Reading the interface of a minibinder against DNA polymerase III chi

The starting design is a 79-residue minibinder that lays two helices against the chi subunit of DNA polymerase III from Pseudomonadota.

Target sequence: MTEIAFHFNIPDRIAYLSRLLRKAVGRSDSIVVVAEAAALDKLDRKLWELSATDFIGHWREGQDAGTVTEAMQERARVWLTEDVGSCPRHDVLVSLMPQVPAGFEQFARLIEVVSLDEADRAQARERWRYYTSRGYQIQRHDVQVKG

Starting binder: NKLSKKEKDKIANIVIRLNKRHAEILVELGIEVSDKQLRKLVKEKLDFVSAHAEQFSEKEIDKLVKIFKKQIEEKKAQQ

Predicted structure:
């Protein structure tokens, strides 16, 4: 059963994710980020910026970079997609989607990332209710804990 | 498994496209990257695309670095 964690009170979700993804390059775990195109554009640009120091190998679904080889699939630790259906690896899913991401059940772990924005928080409460109604245990991680 | 010349050309072309995107961002943000660092990045991108960076000669890598430097300079000239 997928392990679900909510990371709350994140002031800048793109900055937060970029730090998580940088760590993933140094580990064997794969991370799939599912988000809307605008958020993926911002994250893609940030990963290229950070790559000036150390290359963060990432694949963005829909980009014409030529044929995805078996070696790229094996070595890519970061996949950026609007739809998880094409992803070959199912270690960790990070969602920036407003709705429950279709196909999350295939992953060993799901990380929900929730900003300080009230509309985002309201939508996150609905996703939380969906997961708990389906019997999932949810781990809380309050990133901006006071005091 | 040994890469053919045709396969190496395909991999190199993909790296050239990745470098073009990277050059655009580096210039847009005003980030300077040393020649040593450009070479490191080319090797990392070759490995990312193919898992076989070790099969590319120093001369083949030098050519890609030269193209990457040209991509950066061309982007600067477009400002």
């Amino acid at each position: 059963m997928t392990e679900i964690a909510f990371h709350f009170n994140i002031p800048d979700r793109i900055a937060y994710l970029s730090r998580l993804l940088r760590k993933a390059v140094g580990r064997s775990d794969s991370i799939v980020v599912v988000a809307e195109a605008a958020a993926l554009d911002k994250l893609d640009r940030k990963l290229w910026e950070l790559s000036a120091t150390d290359f963060i190998g990432h694949w963005r679904e829909g980009q014409d970079a030529g044929t995805v080889t078996e070696a790229m699939q094996e070595r890519a630790r970061v996949w950026l997609t609007e739809d998880v259906g094409s992803c070959p690896r199912h270690d960790v899913l990070v969602s920036l989607m407003p709705q429950v991401p279709a196909g999350f059940e295939q992953f060993a772990r799901l990380i929900e990332v929730v900003s300080l924005d009230e509309a985002d928080r309201a939508q996150a409460r609905e996703r939380w209710r969906y997961y708990t109604s389906r019997g999932y245990q949810i781990q809380r991680h309050d990133v901006q804990v006071k005091g | 498994n040994k890469l053919s010349k045709k396969e190496k050309d395909k991999i190199a072309n993909i790296v050239i496209r990745l470098n073009k995107r990277h050059a655009e961002i580096l210039v847009e943000l005003g980030i300077e990257v040393s020649d040593k660092q450009l070479r490191k990045l080319v090797k990392e991108k070759l490995d990312f695309v193919s898992a076989h960076a070790e099969q590319f000669s120093e001369k083949e890598i030098d050519k890609l670095v030269k193209i990457f430097k040209k991509q950066i300079e061309e982007k600067k000239a477009q400002q």

On binder helix 1, L18, H22 and I25 gather around target W48, while R21 and E28 form salt bridges with target D44 and R45. On helix 2, L41, E44, K45 and F48 surround target F55, and D47 holds target R75. None of these binders has been made or assayed, so structures and outcomes alike are computed.

With H22G/L29G/L41D, the binder is predicted to bind far less avidly than the start, our baseline. No reliable pose emerges. The glycines remove side chains that meet target W48, S51 and E49, and aspartate puts a charge where leucine covers target F55. Any of these could be responsible.

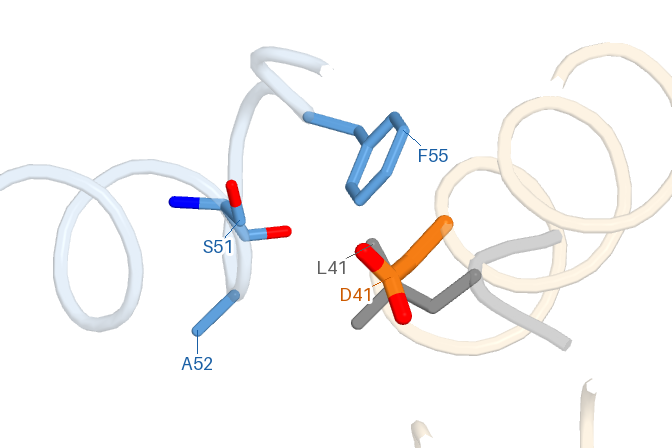
L41D near target S51, A52 and F55, with the old side chain gray, the new one orange and target residues blue. Only one of the repeated predictions is pictured each time, with dashes for its possible hydrogen bonds; the text counts only contacts that most of the models share.

Versus the baseline, I14P is expected to bind far worse. Binder I14 only grazes target T67, yet the model can no longer place the binder with confidence. Proline lacks a backbone NH, so it probably disrupts helix 1.

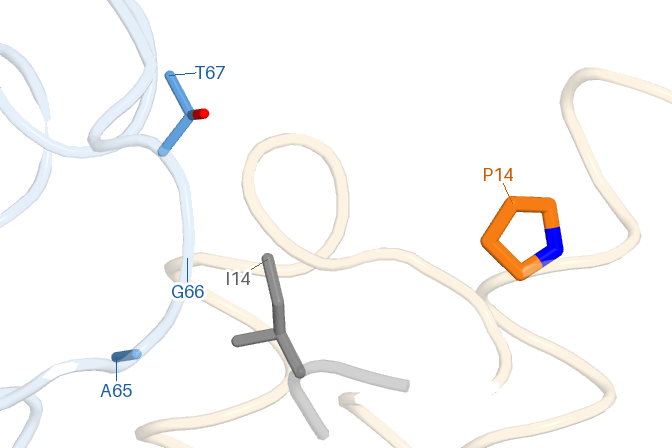
I14P overlaid on the baseline pose, near target A65, G66 and T67.

Against the baseline, F48Y loses heavily on predicted affinity. Binder F48 nestles among target F55, G57, M72 and A76, and the added hydroxyl may not fit there on a rigid ring. With no dependable pose, that remains a guess.

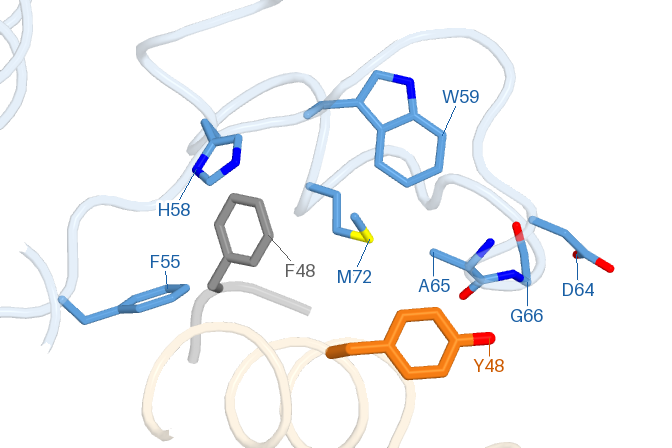
F48Y overlaid on the baseline pose, near target F55, H58, W59 and M72.

Compared with the baseline, V33N shows a large loss of computed affinity. Binder V33 lies in the loop between the two helices and only brushes target A52, so its contacts hardly explain why the pose becomes uncertain. Perhaps the loop needs a hydrophobic side chain to hold its shape.

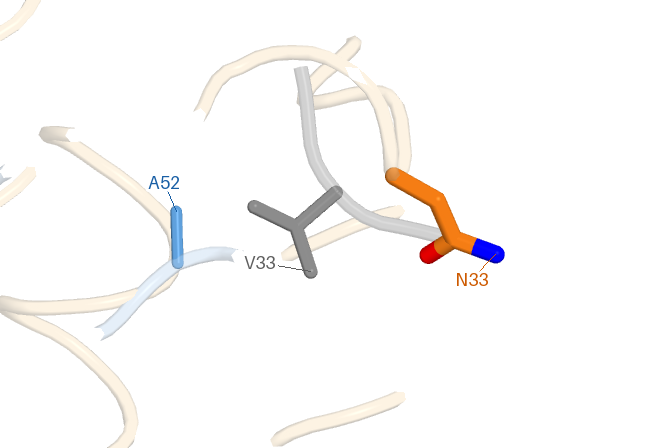
V33N overlaid on the baseline pose, beside target A52.

For E44F/F48Y, the predicted verdict is strongly destabilizing for binding. No clear binding mode is found. Phenylalanine cannot reproduce the hydrogen bond from binder E44 to the target F55 backbone, but F48Y is so damaging alone that E44F cannot be judged.

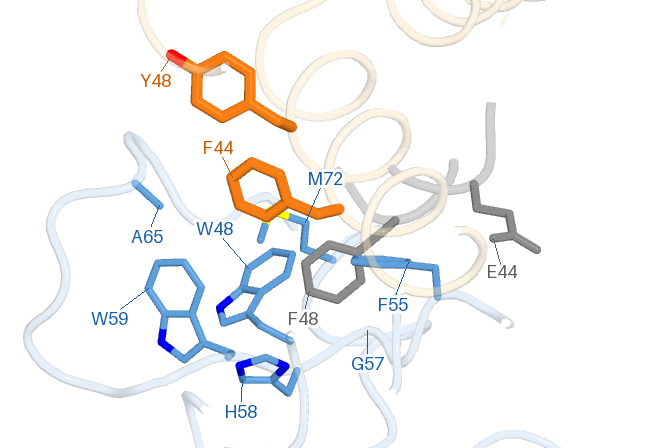
E44F/F48Y overlaid on the baseline pose, near target W48, F55, W59 and M72.

So here's the deal with V33L/A51P: it is predicted to bind better, and becomes the baseline. Both swaps sit in binder loops. L33 skims target T53 as well as A52, and P51 lightly touches target A71 and R75, where alanine rests on R75. Binder I14 gains target M72, and H22 now hydrogen bonds to the target A52 backbone. The loops may position the helices better, though neither swap can be credited alone.

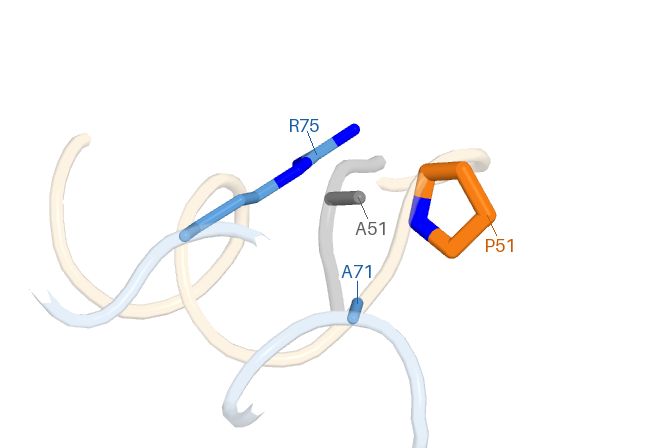
A51P beside target A71 and R75.

With I14L/D47E, the binder is expected to bind much as before, so the baseline stays. Binder L14 keeps target T67 and trades M72 for T69. Position 47 retains its backbone hydrogen bond to target R75, which should depend little on side-chain length.

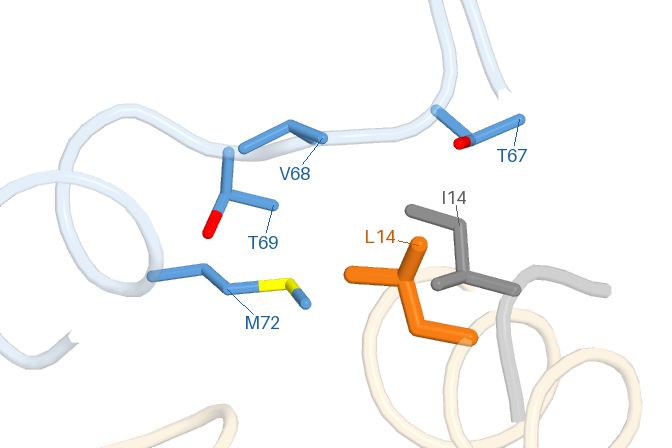
I14L near target T67, V68, T69 and M72.

Versus the baseline, F48E binds worse in the model. The glutamate keeps target F55 and G57 and hydrogen bonds to W59, but gives up packing against M72, R75 and A76. In this setting, the new bond apparently fails to repay the loss of the ring.

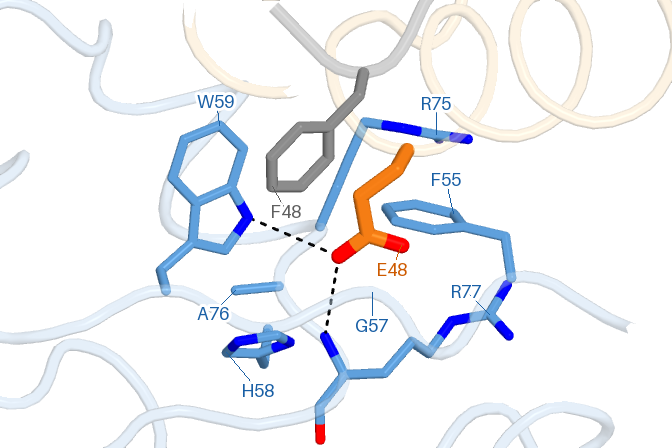
F48E among target F55, G57, W59, R75 and A76.

Against the baseline, K40H roughly ties on predicted affinity and is not kept. Binder K40 on helix 2 pairs with target D54, whereas histidine finds no lasting partner. That salt bridge seems dispensable.

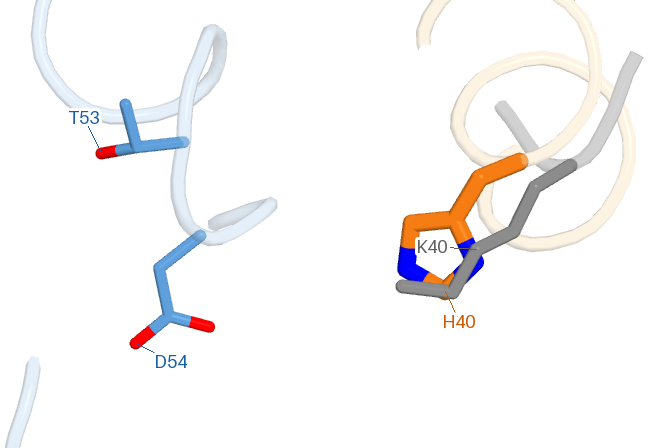
K40H beside target T53 and D54.

Compared with the baseline, I25M/L41M shows a large drop in modelled affinity. Binder M25 keeps target R45 and W48 but loses E49, while M41 adds target T53 to D54 and F55. Flexible methionines may fit less snugly than branched side chains, but these small shifts don't account for the size of the drop.

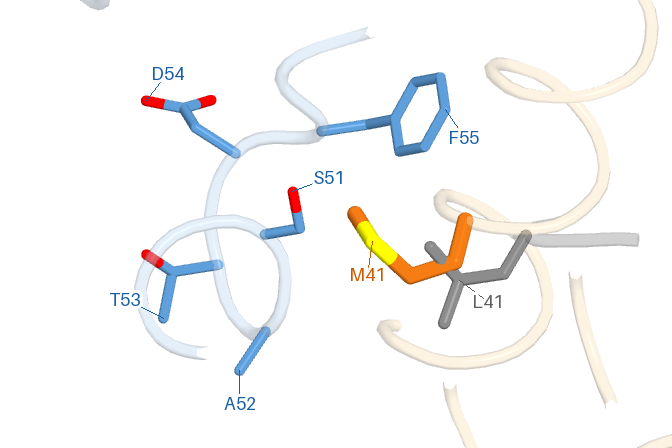
L41M near target T53, D54 and F55.

For R17S, the computed verdict is about neutral for binding, leaving the baseline in place. Binder R17 on helix 1 leans on target T67, and serine makes no persistent contact. Binder K45 also lets go of target W48, and neither loss appears costly.

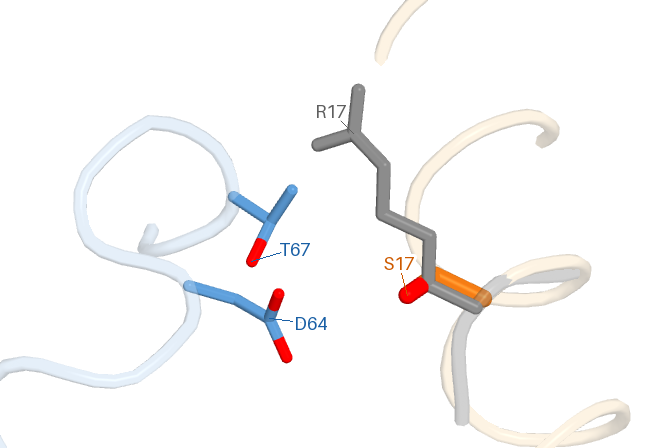
R17S near target D64 and T67.

As for L33I, it is predicted to bind about the same, and leucine stays. Both side chains just graze target A52 and T53, consistent with a binder loop that needs hydrophobic character more than an exact shape.

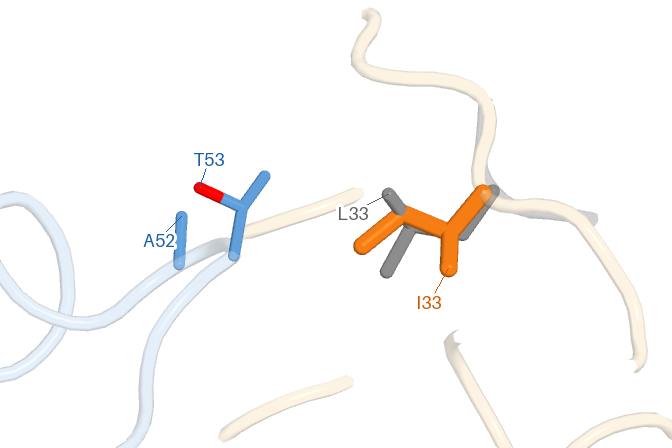
L33I beside target A52 and T53.

With R17M/L29H/E44N, the binder is expected to hold the target far less tightly. The three positions still touch target T67, E49 and F55, respectively. However, the shorter N44 loses the hydrogen bond to the target F55 backbone, and binder K40 loses its salt bridge. Since K40H is tolerated, the hydrogen bond is the likelier suspect, though nothing isolates it.

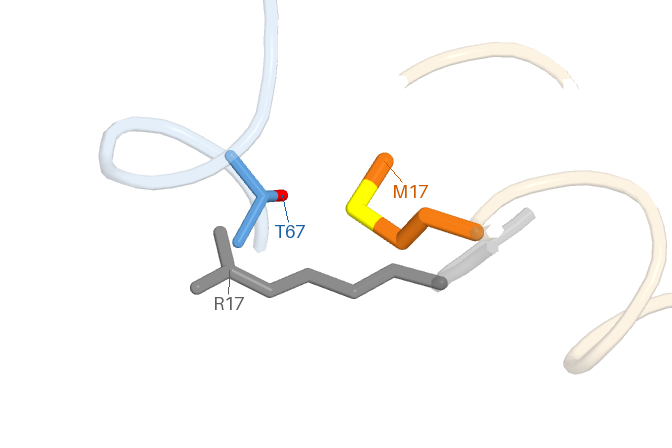
R17M beside target T67.

Versus the baseline, H22F is predicted to bind far worse. Binder H22 lies against target W48 and A52 and hydrogen bonds to the A52 backbone. Phenylalanine offers a ring without a donor, which may be why no trustworthy pose results.

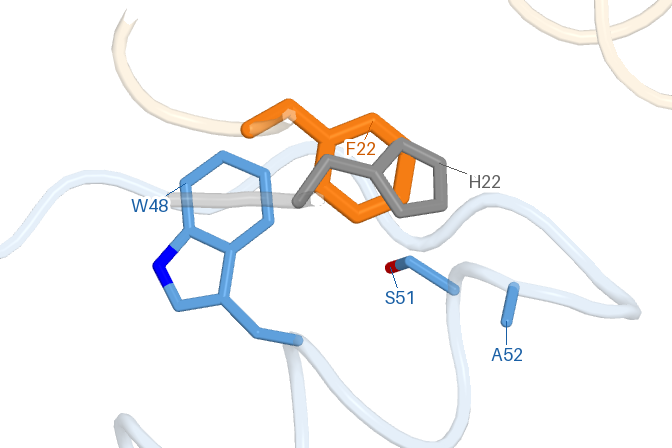
H22F near target W48, S51 and A52.

Against the baseline, L41A/K45L/F48E loses badly on computed affinity. Binder L45 preserves the lysine's packing against target W48 and F55. E48 sheds target M72, R75 and A76 while bonding to W59 and pairing with R77, and A41 no longer reaches target D54 or F55. Trimming two hydrophobic neighbors of target F55 plausibly outweighs the polar gains.

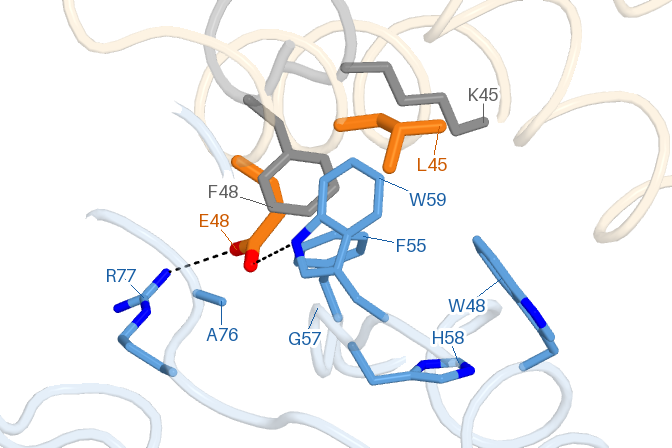
F48E and K45L near target W48, F55, W59 and R77.

Compared with the baseline, I14A/L18F/L29K shows a gain in predicted affinity, and all three helix 1 swaps carry forward. Binder A14 withdraws from target M72 and only skims T67, while the larger F18 keeps target W48 and reaches M72. K29 still lies along target E49 and adds a salt bridge that leucine cannot make. Both the repacking and the charge pair could help.

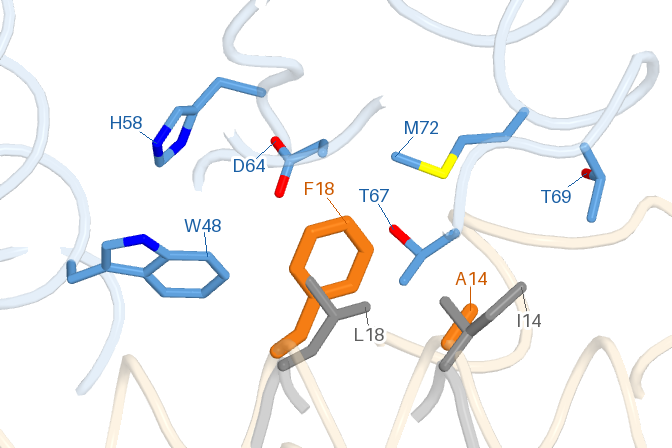
L18F and I14A near target W48, T67, T69 and M72.

For H22F/D47E, the modelled verdict is strongly destabilizing for binding. Binder F22 fits against target W48, S51 and A52 but lacks the histidine's hydrogen bond, which in this baseline goes to the W48 backbone. E47 loses both the salt bridge and the backbone bond to target R75. H22F could suffice, given its effect alone.

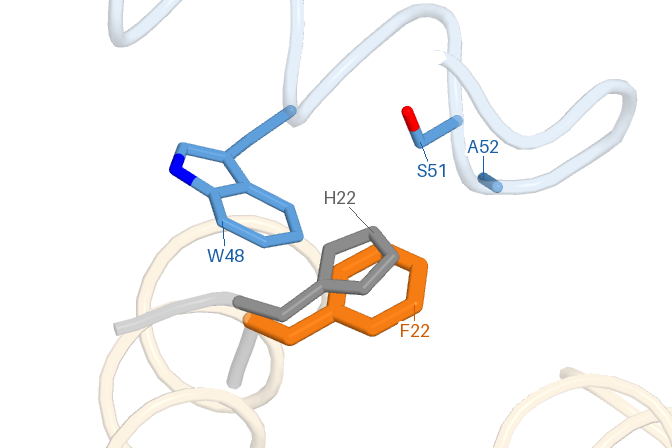
H22F with target W48, S51 and A52.

Then there's F48E on the current baseline: it is predicted to bind better, and is kept. The glutamate gives up target H58, M72 and A76, retains F55, G57 and the backbone bond to R75, and hydrogen bonds to W59. Binder F18 and V49 also close onto target W59, and R17 bonds to the target Q63 backbone. Only I14A/L18F/L29K separates this from the background where F48E alone hurts. Perhaps F18 supports target W59 better than L18 does, but that swap is never isolated.

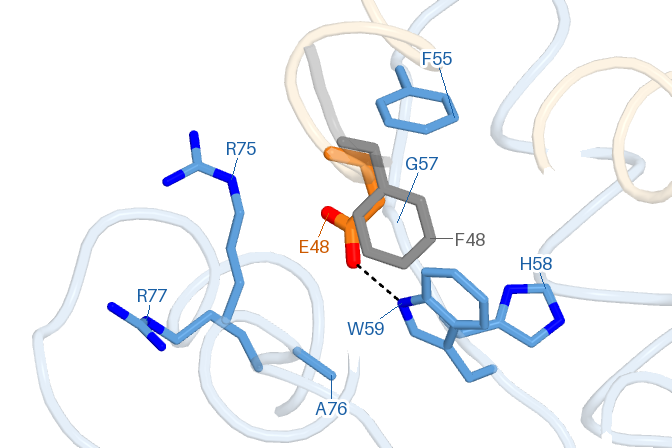
F48E near target F55, G57, H58, W59 and R75.

The best design overall carries I14A/L18F/L29K/V33L/F48E/A51P. Its interface is confidently modelled, and it is predicted to bind far better than the start.

Final binder: NKLSKKEKDKIANAVIRFNKRHAEILVEKGIELSDKQLRKLVKEKLDEVSPHAEQFSEKEIDKLVKIFKKQIEEKKAQQ

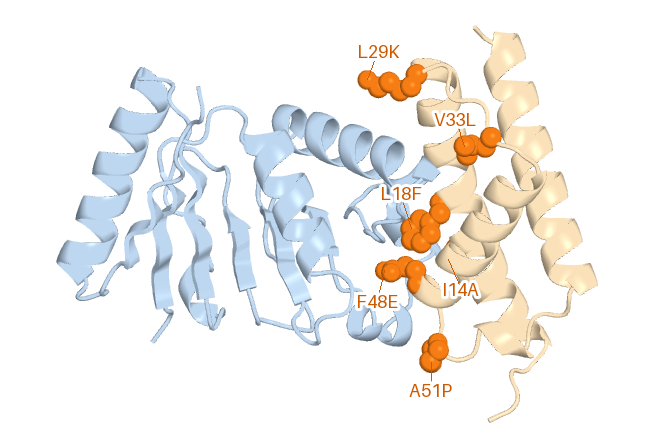
The final complex, with the target pale blue, the binder pale orange and side chains that differ from the start as orange spheres.

The predictions favor a binder that covers target W48 and F55 and places polar partners around them. On helix 1, the clearest preference is H22, which both packs and hydrogen bonds to the target backbone. The best design backs it with aromatic F18 and branched I25, while R21, E28 and K29 complement target D41 and D44, R45, and E49, respectively. On helix 2, it keeps L41 and E44 against target F55 and D47 at target R75, though the evidence for these comes from combined swaps. Glutamate at binder position 48, facing target W59, is favored only alongside the revised helix 1, and phenylalanine does better without it.

Binder loop position 33 appears to need an aliphatic side chain, with leucine favored together with P51, while positions 17 and 40 have room to vary. The predictions argue against proline at 14, phenylalanine at 22, asparagine at 33 and tyrosine at 48.